The surface this binder covers is a mostly helical face of a CdiI immunity protein domain-containing protein from Weeksellaceae. Leucines and aromatic rings form a hydrophobic patch there, next to a stretch rich in aspartate and glutamate.

Target sequence: METSKIDEIKENISNSLNYNNIKNLTGSEYEDFVINFFKELNKYKEQGIKKKDIEAFVNDLYTRELALLDDNDKINEEKFSDLVGEIIGFCPSAFFWEIPLDDYIKKWQNIYFPYYK

The starting design is a helical minibinder of 72 residues: SNEFAELGARLQDILDRHERGELPLTEEMVDELSSELKALAREKRGTATPEESRAAPAAHHILVSITKAFRR

Predicted starting complex, target first:
Amino acid sequence: METSKIDEIKENISNSLNYNNIKNLTGSEYEDFVINFFKELNKYKEQGIKKKDIEAFVNDLYTRELALLDDNDKINEEKFSDLVGEIIGFCPSAFFWEIPLDDYIKKWQNIYFPYYK
Amino acid sequence: SNEFAELGARLQDILDRHERGELPLTEEMVDELSSELKALAREKRGTATPEESRAAPAAHHILVSITKAFRR
């Protein structure tokens, strides 16, 4: 049975973008993870995958992950929330679907990565 | 009705009032709000409508903003 391209993309996102995978990353580990994840998403953009389909899937994934969060892990909860919130459009500036990836990564280098060092 | 949207509106009102200097935040308040959202998420697990799926992450994003504001 062949897996569709969209199903493969969803599986890859789910394997990377989950609370348990992110919560133990600190400093440069979080930075490397986020940059590589956005590079992967950029490949999907170049393949013609629509931003709204990624947003819809990440919204559903975020809702499922909320049930798994615990009360004692607020800083790791914030790492997860910052990443998924950027993808689903809660933030006031453009996401990389609308600007070059390298320019978008500068936002993370200036705002998010210093917070977690 | 959409319980996540209602909670999100309450959270946004709390954050706005805090940022205006009208409502001091306490650890007890933040912990109670966090527990309320997570309990709702567990209640709705596997049954969320598309509208709820959009509203739940939005409510959590506001909660994270409140938590960051309290830490400052």

All structures and effects on binding described here are computed, with none measured in the laboratory. The binder meets the target mainly through its second and third helices. Each mutant is made from the running best, initially the starting design, and is compared with it. Substitutions always refer to the binder.

The first mutant combines A58→I and R71→W in helix 3, and the predicted effect is negative. Isoleucine rests on target F90 just as alanine does. Tryptophan lies against target I75 but gives up the arginine's salt bridge to target E78 and hydrogen bond to target Y115. Those polar losses are a plausible cause, though the substitutions are not tested separately.

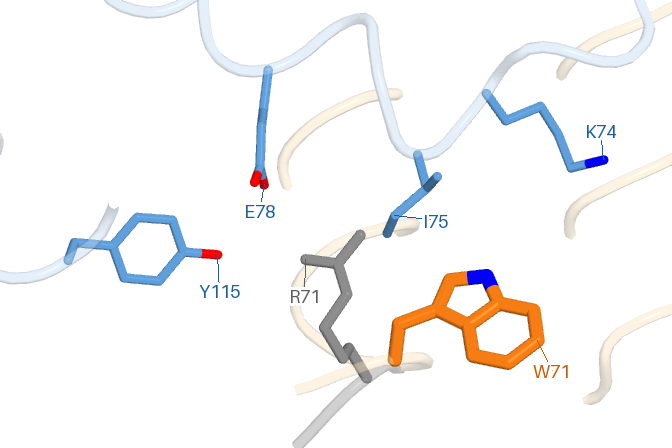
R71→W beside target K74, I75, E78 and Y115, with the old side chain gray, the new one orange and target residues blue. These views use one predicted model apiece and draw its polar contacts as dashes; the description keeps to bonds found in a majority of the models.

For L37→F, in helix 2, the predicted effect is positive. Leucine makes no lasting contact with the target, whereas phenylalanine reaches target L66, and binder T67 gains a hydrogen bond to target E78. The larger ring probably covers hydrophobic surface that leucine leaves open. This mutant becomes the running best.

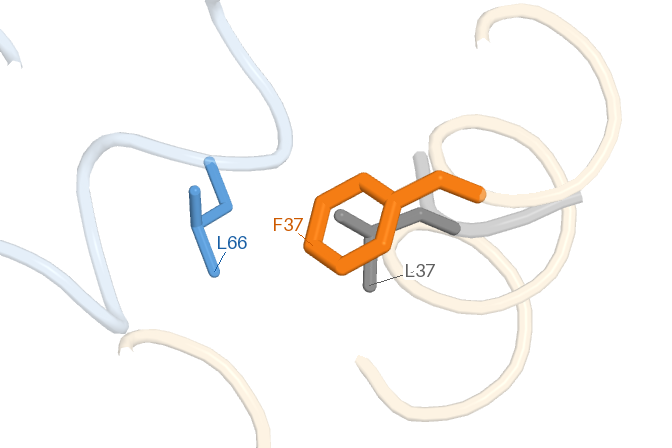
L37→F with target L66.

H60→L, in helix 3, has a negative predicted effect. Histidine hydrogen-bonds to target Y62 and E77 while nestling against target L66 and L69, so it suits a spot that is both polar and greasy. Leucine cannot form those bonds, and the binder settles in a different orientation, with L60 on target F90.

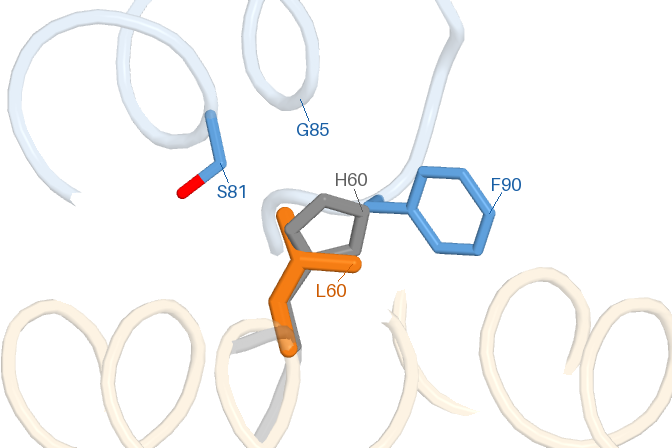
H60→L with target S81, G85 and F90, the old binder overlaid on the new pose.

When D31→G and K38→E are made together in helix 2, the predicted effect is strongly negative. In the running best, D31 forms a salt bridge with target K74, and K38 with target E77. The mutant has no reliable placement on the target. Removing one charge and reversing another beside acidic residues could both contribute.

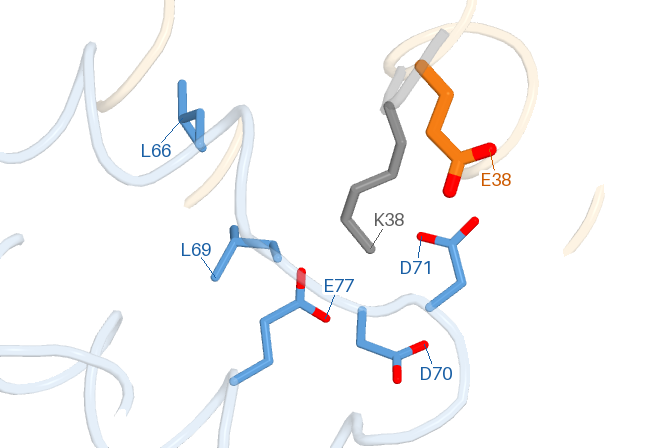
K38→E near target L69, D70, D71 and E77.

Pairing K38→I with H61→V gives a strongly negative predicted effect. Beforehand, the lysine lies along target D71 and pairs with target E77, while the histidine, in helix 3, touches target F90. Afterwards the binder's position is uncertain. The missing positive charge is a reasonable suspect, but this mutant alone cannot establish that.

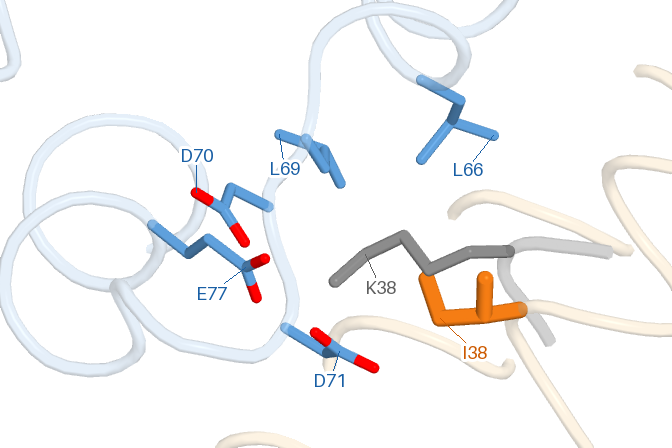
K38→I near target L69, D70, D71 and E77.

The predicted effect of P57→I with A58→R, neighbors in helix 3, is strongly negative. Proline sits against target Y62, T63 and F90; isoleucine keeps the aromatic contacts but trades T63 for target N59. Arginine only grazes the F90 ring on which alanine rests. The backbone of binder S53 also loses its hydrogen bond to target T63, suggesting that this end of the helix sits less well.

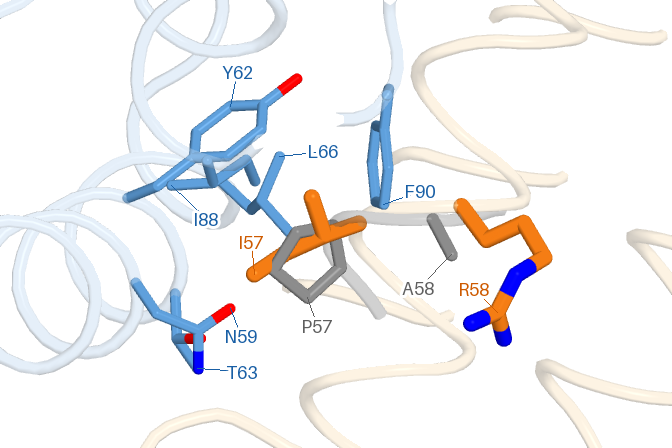
P57→I and A58→R among target N59, Y62, T63 and F90.

S35→A and K44→F, both in helix 2, are about neutral in their predicted effect, so the running best stands. Serine merely brushes target D71, and alanine makes no lasting contact. Neither lysine nor phenylalanine at position 44 engages the target, and an added ring presumably offers little without a surface to cover.

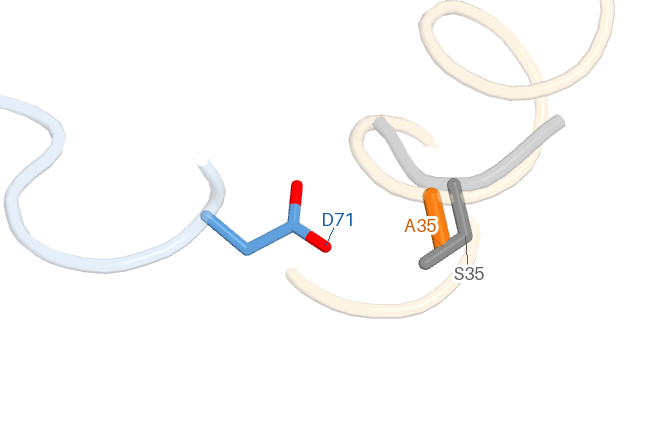
S35→A with target D71.

With F37→W and V64→L, the predicted effect is strongly negative. Phenylalanine had fitted against target L66, and valine, in helix 3, against target E78 and S81. No dependable arrangement emerges for the mutant. Both replacements stay hydrophobic but add bulk, so crowding at either site is possible.

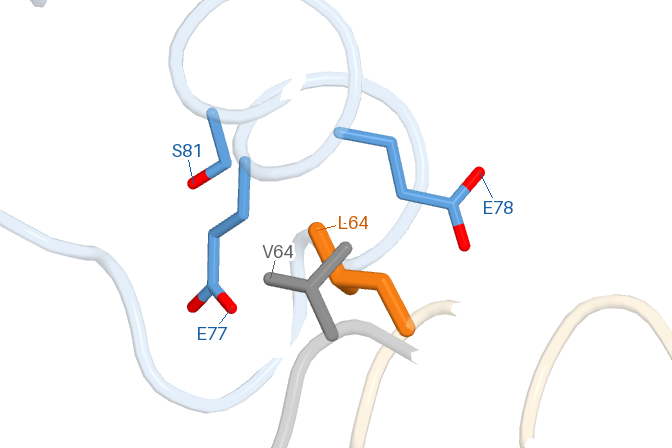
V64→L beside target E77, E78 and S81.

A mutant carrying K38→R and A56→G shows a strongly negative predicted effect. The binder docks differently: the lysine's salt bridge to target E77 is gone, and arginine instead meets target F90 and the backbone of target I88. Glycine loses alanine's faint touch on target L66 and may loosen helix 3. Charge alone may be insufficient at position 38, although the glycine could also be responsible.

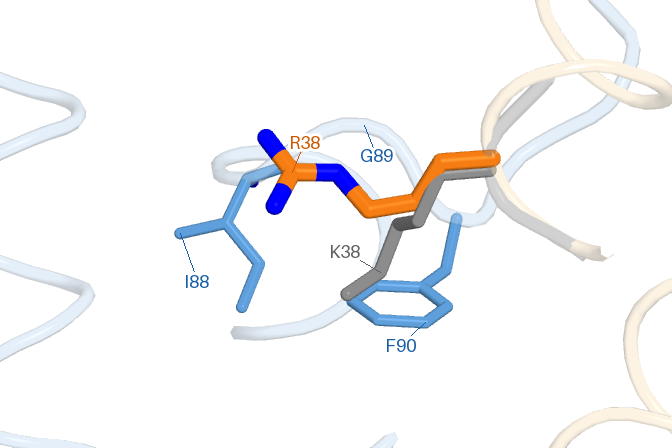
K38→R with target I88, G89 and F90, the old binder overlaid on the new pose.

On its own, P57→A has a strongly negative predicted effect. Alanine still touches target Y62 and F90 but not target T63, which also loses its hydrogen bond with the binder's S53 backbone. The same losses accompany isoleucine here, so proline's compact ring seems to supply a shape that neither the larger nor the smaller side chain reproduces.

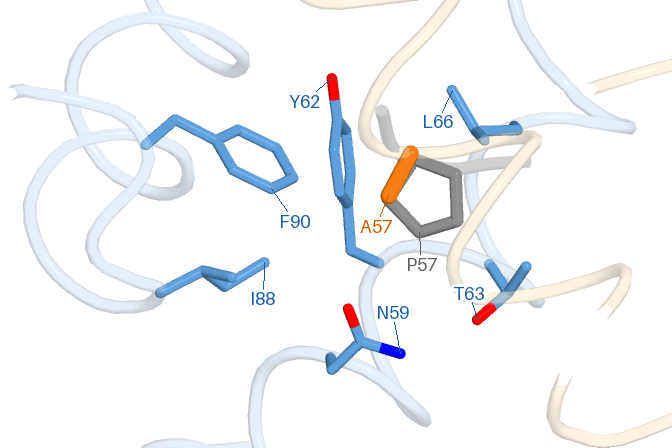
P57→A among target N59, Y62, T63 and F90.

Tried alone, H61→V has an essentially neutral predicted effect and is not kept. Valine preserves the contact with target F90 and adds one with target Y62. This tolerance points to K38→I as the main liability in the earlier mutant that carried both substitutions.

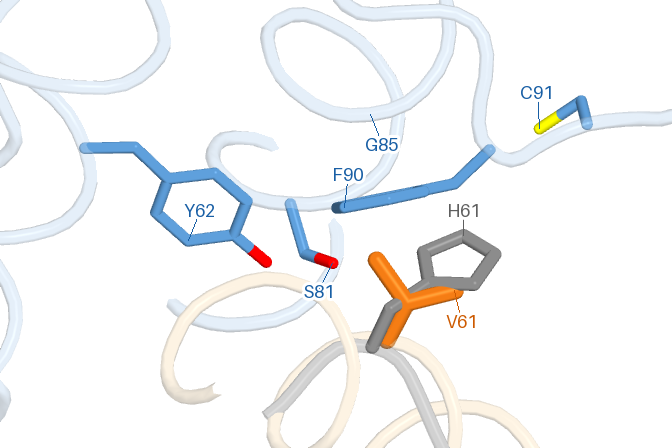
H61→V with target Y62, S81, G85 and F90.

For V64→Q together with R71→L, the predicted effect is strongly negative. Glutamine only skims target E78 and S81, where valine sits snugly. Leucine hardly reaches the target and cannot replace arginine's bonds to target E78 and Y115. Binder T67 and K68 lose contacts too, suggesting a looser fit along the end of helix 3.

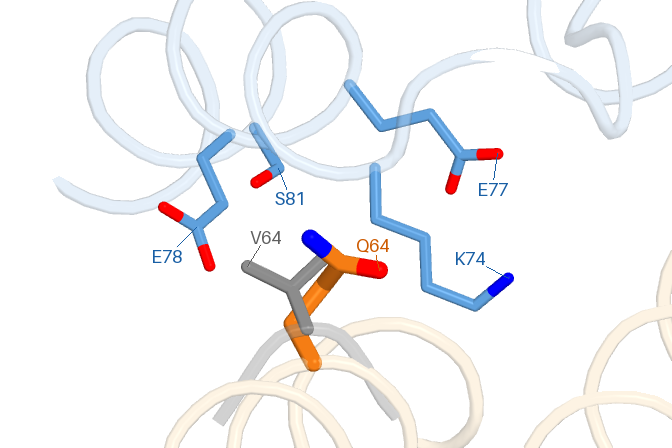
V64→Q beside target K74, E77, E78 and S81.

R54→Q and H61→Q, in helix 3, yield a positive predicted effect. Position 54 stays at the fringe, just brushing target N59. Q61 keeps the contact with target F90 and adds hydrogen bonds to target Y62 and to the side chain and backbone of target S81. Its flexible amide appears to reach polar partners that histidine misses. Both substitutions join the running best.

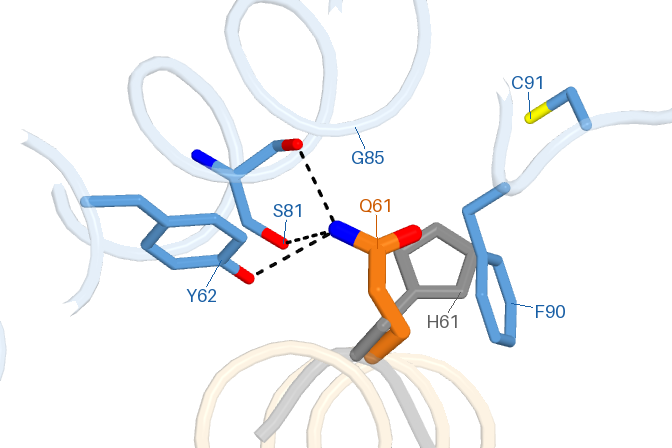
H61→Q with target Y62, S81, G85 and F90.

The predicted effect of F37→A plus Q61→I is strongly negative. Alanine removes the ring that covers target L66, and isoleucine has no amide to bond with target Y62 and S81. The binder can no longer be placed with confidence, perhaps because both helices lose support at once.

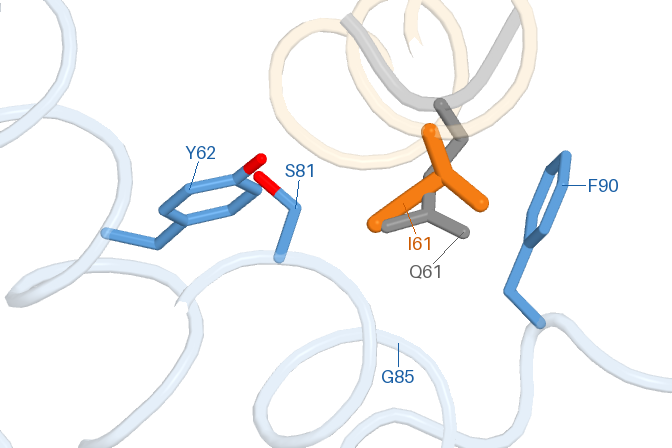
Q61→I with target Y62, S81, G85 and F90.

H60→N produces a strongly negative predicted effect. Histidine's seat among target Y62, L66, L69 and E77 gives way to an ill-defined complex. Asparagine can form hydrogen bonds but is shorter and has no ring. Taken with the leucine result, this suggests that the site needs histidine's shape and polarity together.

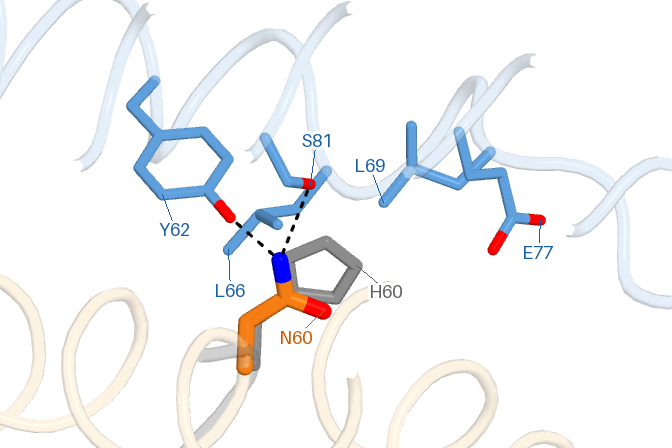
H60→N among target Y62, L66, L69 and E77.

With H60→F and Q61→H, the predicted effect is negative. The binder shifts to another pose, in which F60 lies on target S81, G85 and F90, and H61 hydrogen-bonds to target E78 and D82. The original hydrogen bonds from both positions are gone, and the new contacts apparently do not compensate.

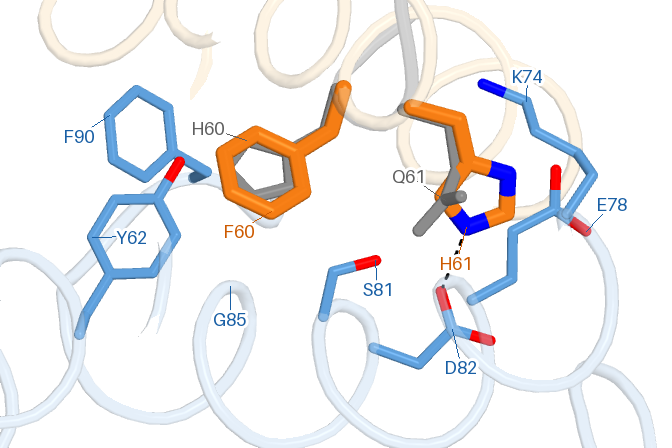
H60→F and Q61→H with target E78, S81, D82, G85 and F90, the old binder overlaid on the new pose.

Combining K38→G and R71→Y has a strongly negative predicted effect. Glycine forfeits the salt bridge to target E77, and tyrosine leans on target K74 in place of pairing with target E78. Binder R72 picks up a salt bridge to E78, but binder Q61, V64 and K68 lose contacts. Stripping positive charges from opposite an acidic surface is a likely explanation.

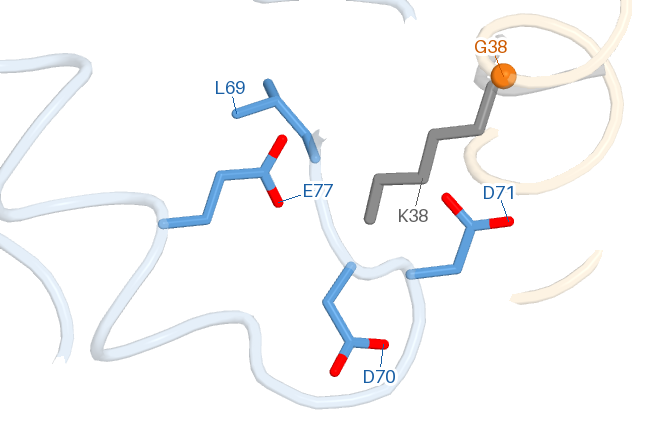
K38→G near target L69, D70, D71 and E77.

For S34→D in helix 2 and A48→M in the following loop, the predicted effect is positive. Methionine reaches target T63, where alanine has no lasting contact. Aspartate settles against target K74, which serine only grazes, but it also brings negative charge close to target D71 and E77. The added packing may outweigh that repulsion and some lost contacts with target D71 and S81. Neither substitution can be credited alone, and both enter the running best.

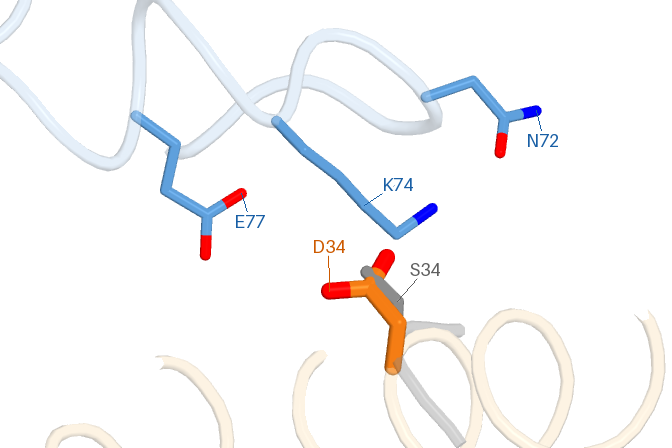
S34→D beside target N72, K74 and E77.

Q61→H restores the starting residue, and its predicted effect is negative. Histidine still touches target F90 but lacks glutamine's hydrogen bonds to target Y62 and the backbone of target S81. Binder K68 and R71 also lose hold of target Y115. This supports a contribution from glutamine itself to the earlier gain.

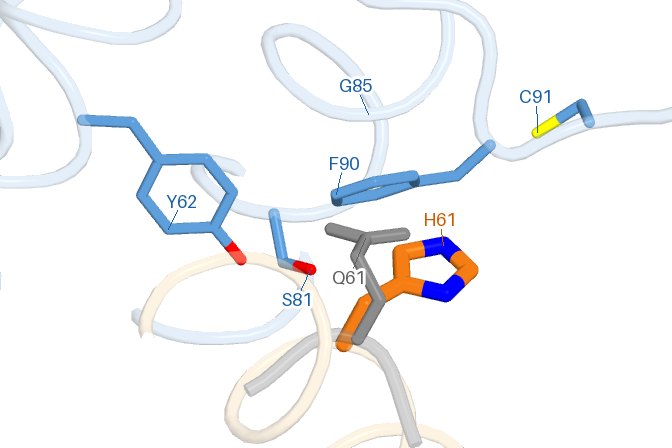
Q61→H with target Y62, S81, G85 and F90.

The overall best design carries S34→D, L37→F, A48→M, R54→Q and H61→Q, and their combined predicted effect relative to the start is strongly positive, with a confidently modelled interface.

Final sequence: SNEFAELGARLQDILDRHERGELPLTEEMVDELDSEFKALAREKRGTMTPEESQAAPAAHQILVSITKAFRR

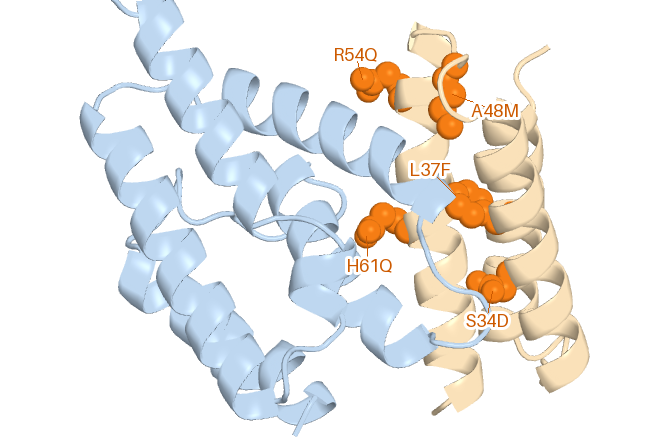
The whole final complex, with the target pale blue, the binder pale orange and side chains that differ from the start as orange spheres.

Against this target, the predictions favor a binder that covers the hydrophobic patch while bonding to the polar groups around it. In helix 3, that means proline at 57 against target Y62 and T63, histidine at 60 among target Y62, L66, L69 and E77, and glutamine at 61 reaching target Y62, S81 and F90. Helix 2 benefits from phenylalanine at 37 over target L66. Aspartate at 34 and the loop methionine at 48 are supported only as a pair.

Along the acidic stretch, the predictions favor keeping binder K38 opposite target E77 and binder R71 opposite target E78 and Y115. Binder D31 and the compact V64 also seem worth retaining, though all four positions are changed only alongside others. The things to avoid are replacing binder P57 or H60, removing or reversing the salt-bridging charges, and enlarging positions 37 and 64 together. Hydrophobic bulk that does not reach the target, as at position 44, shows no predicted benefit.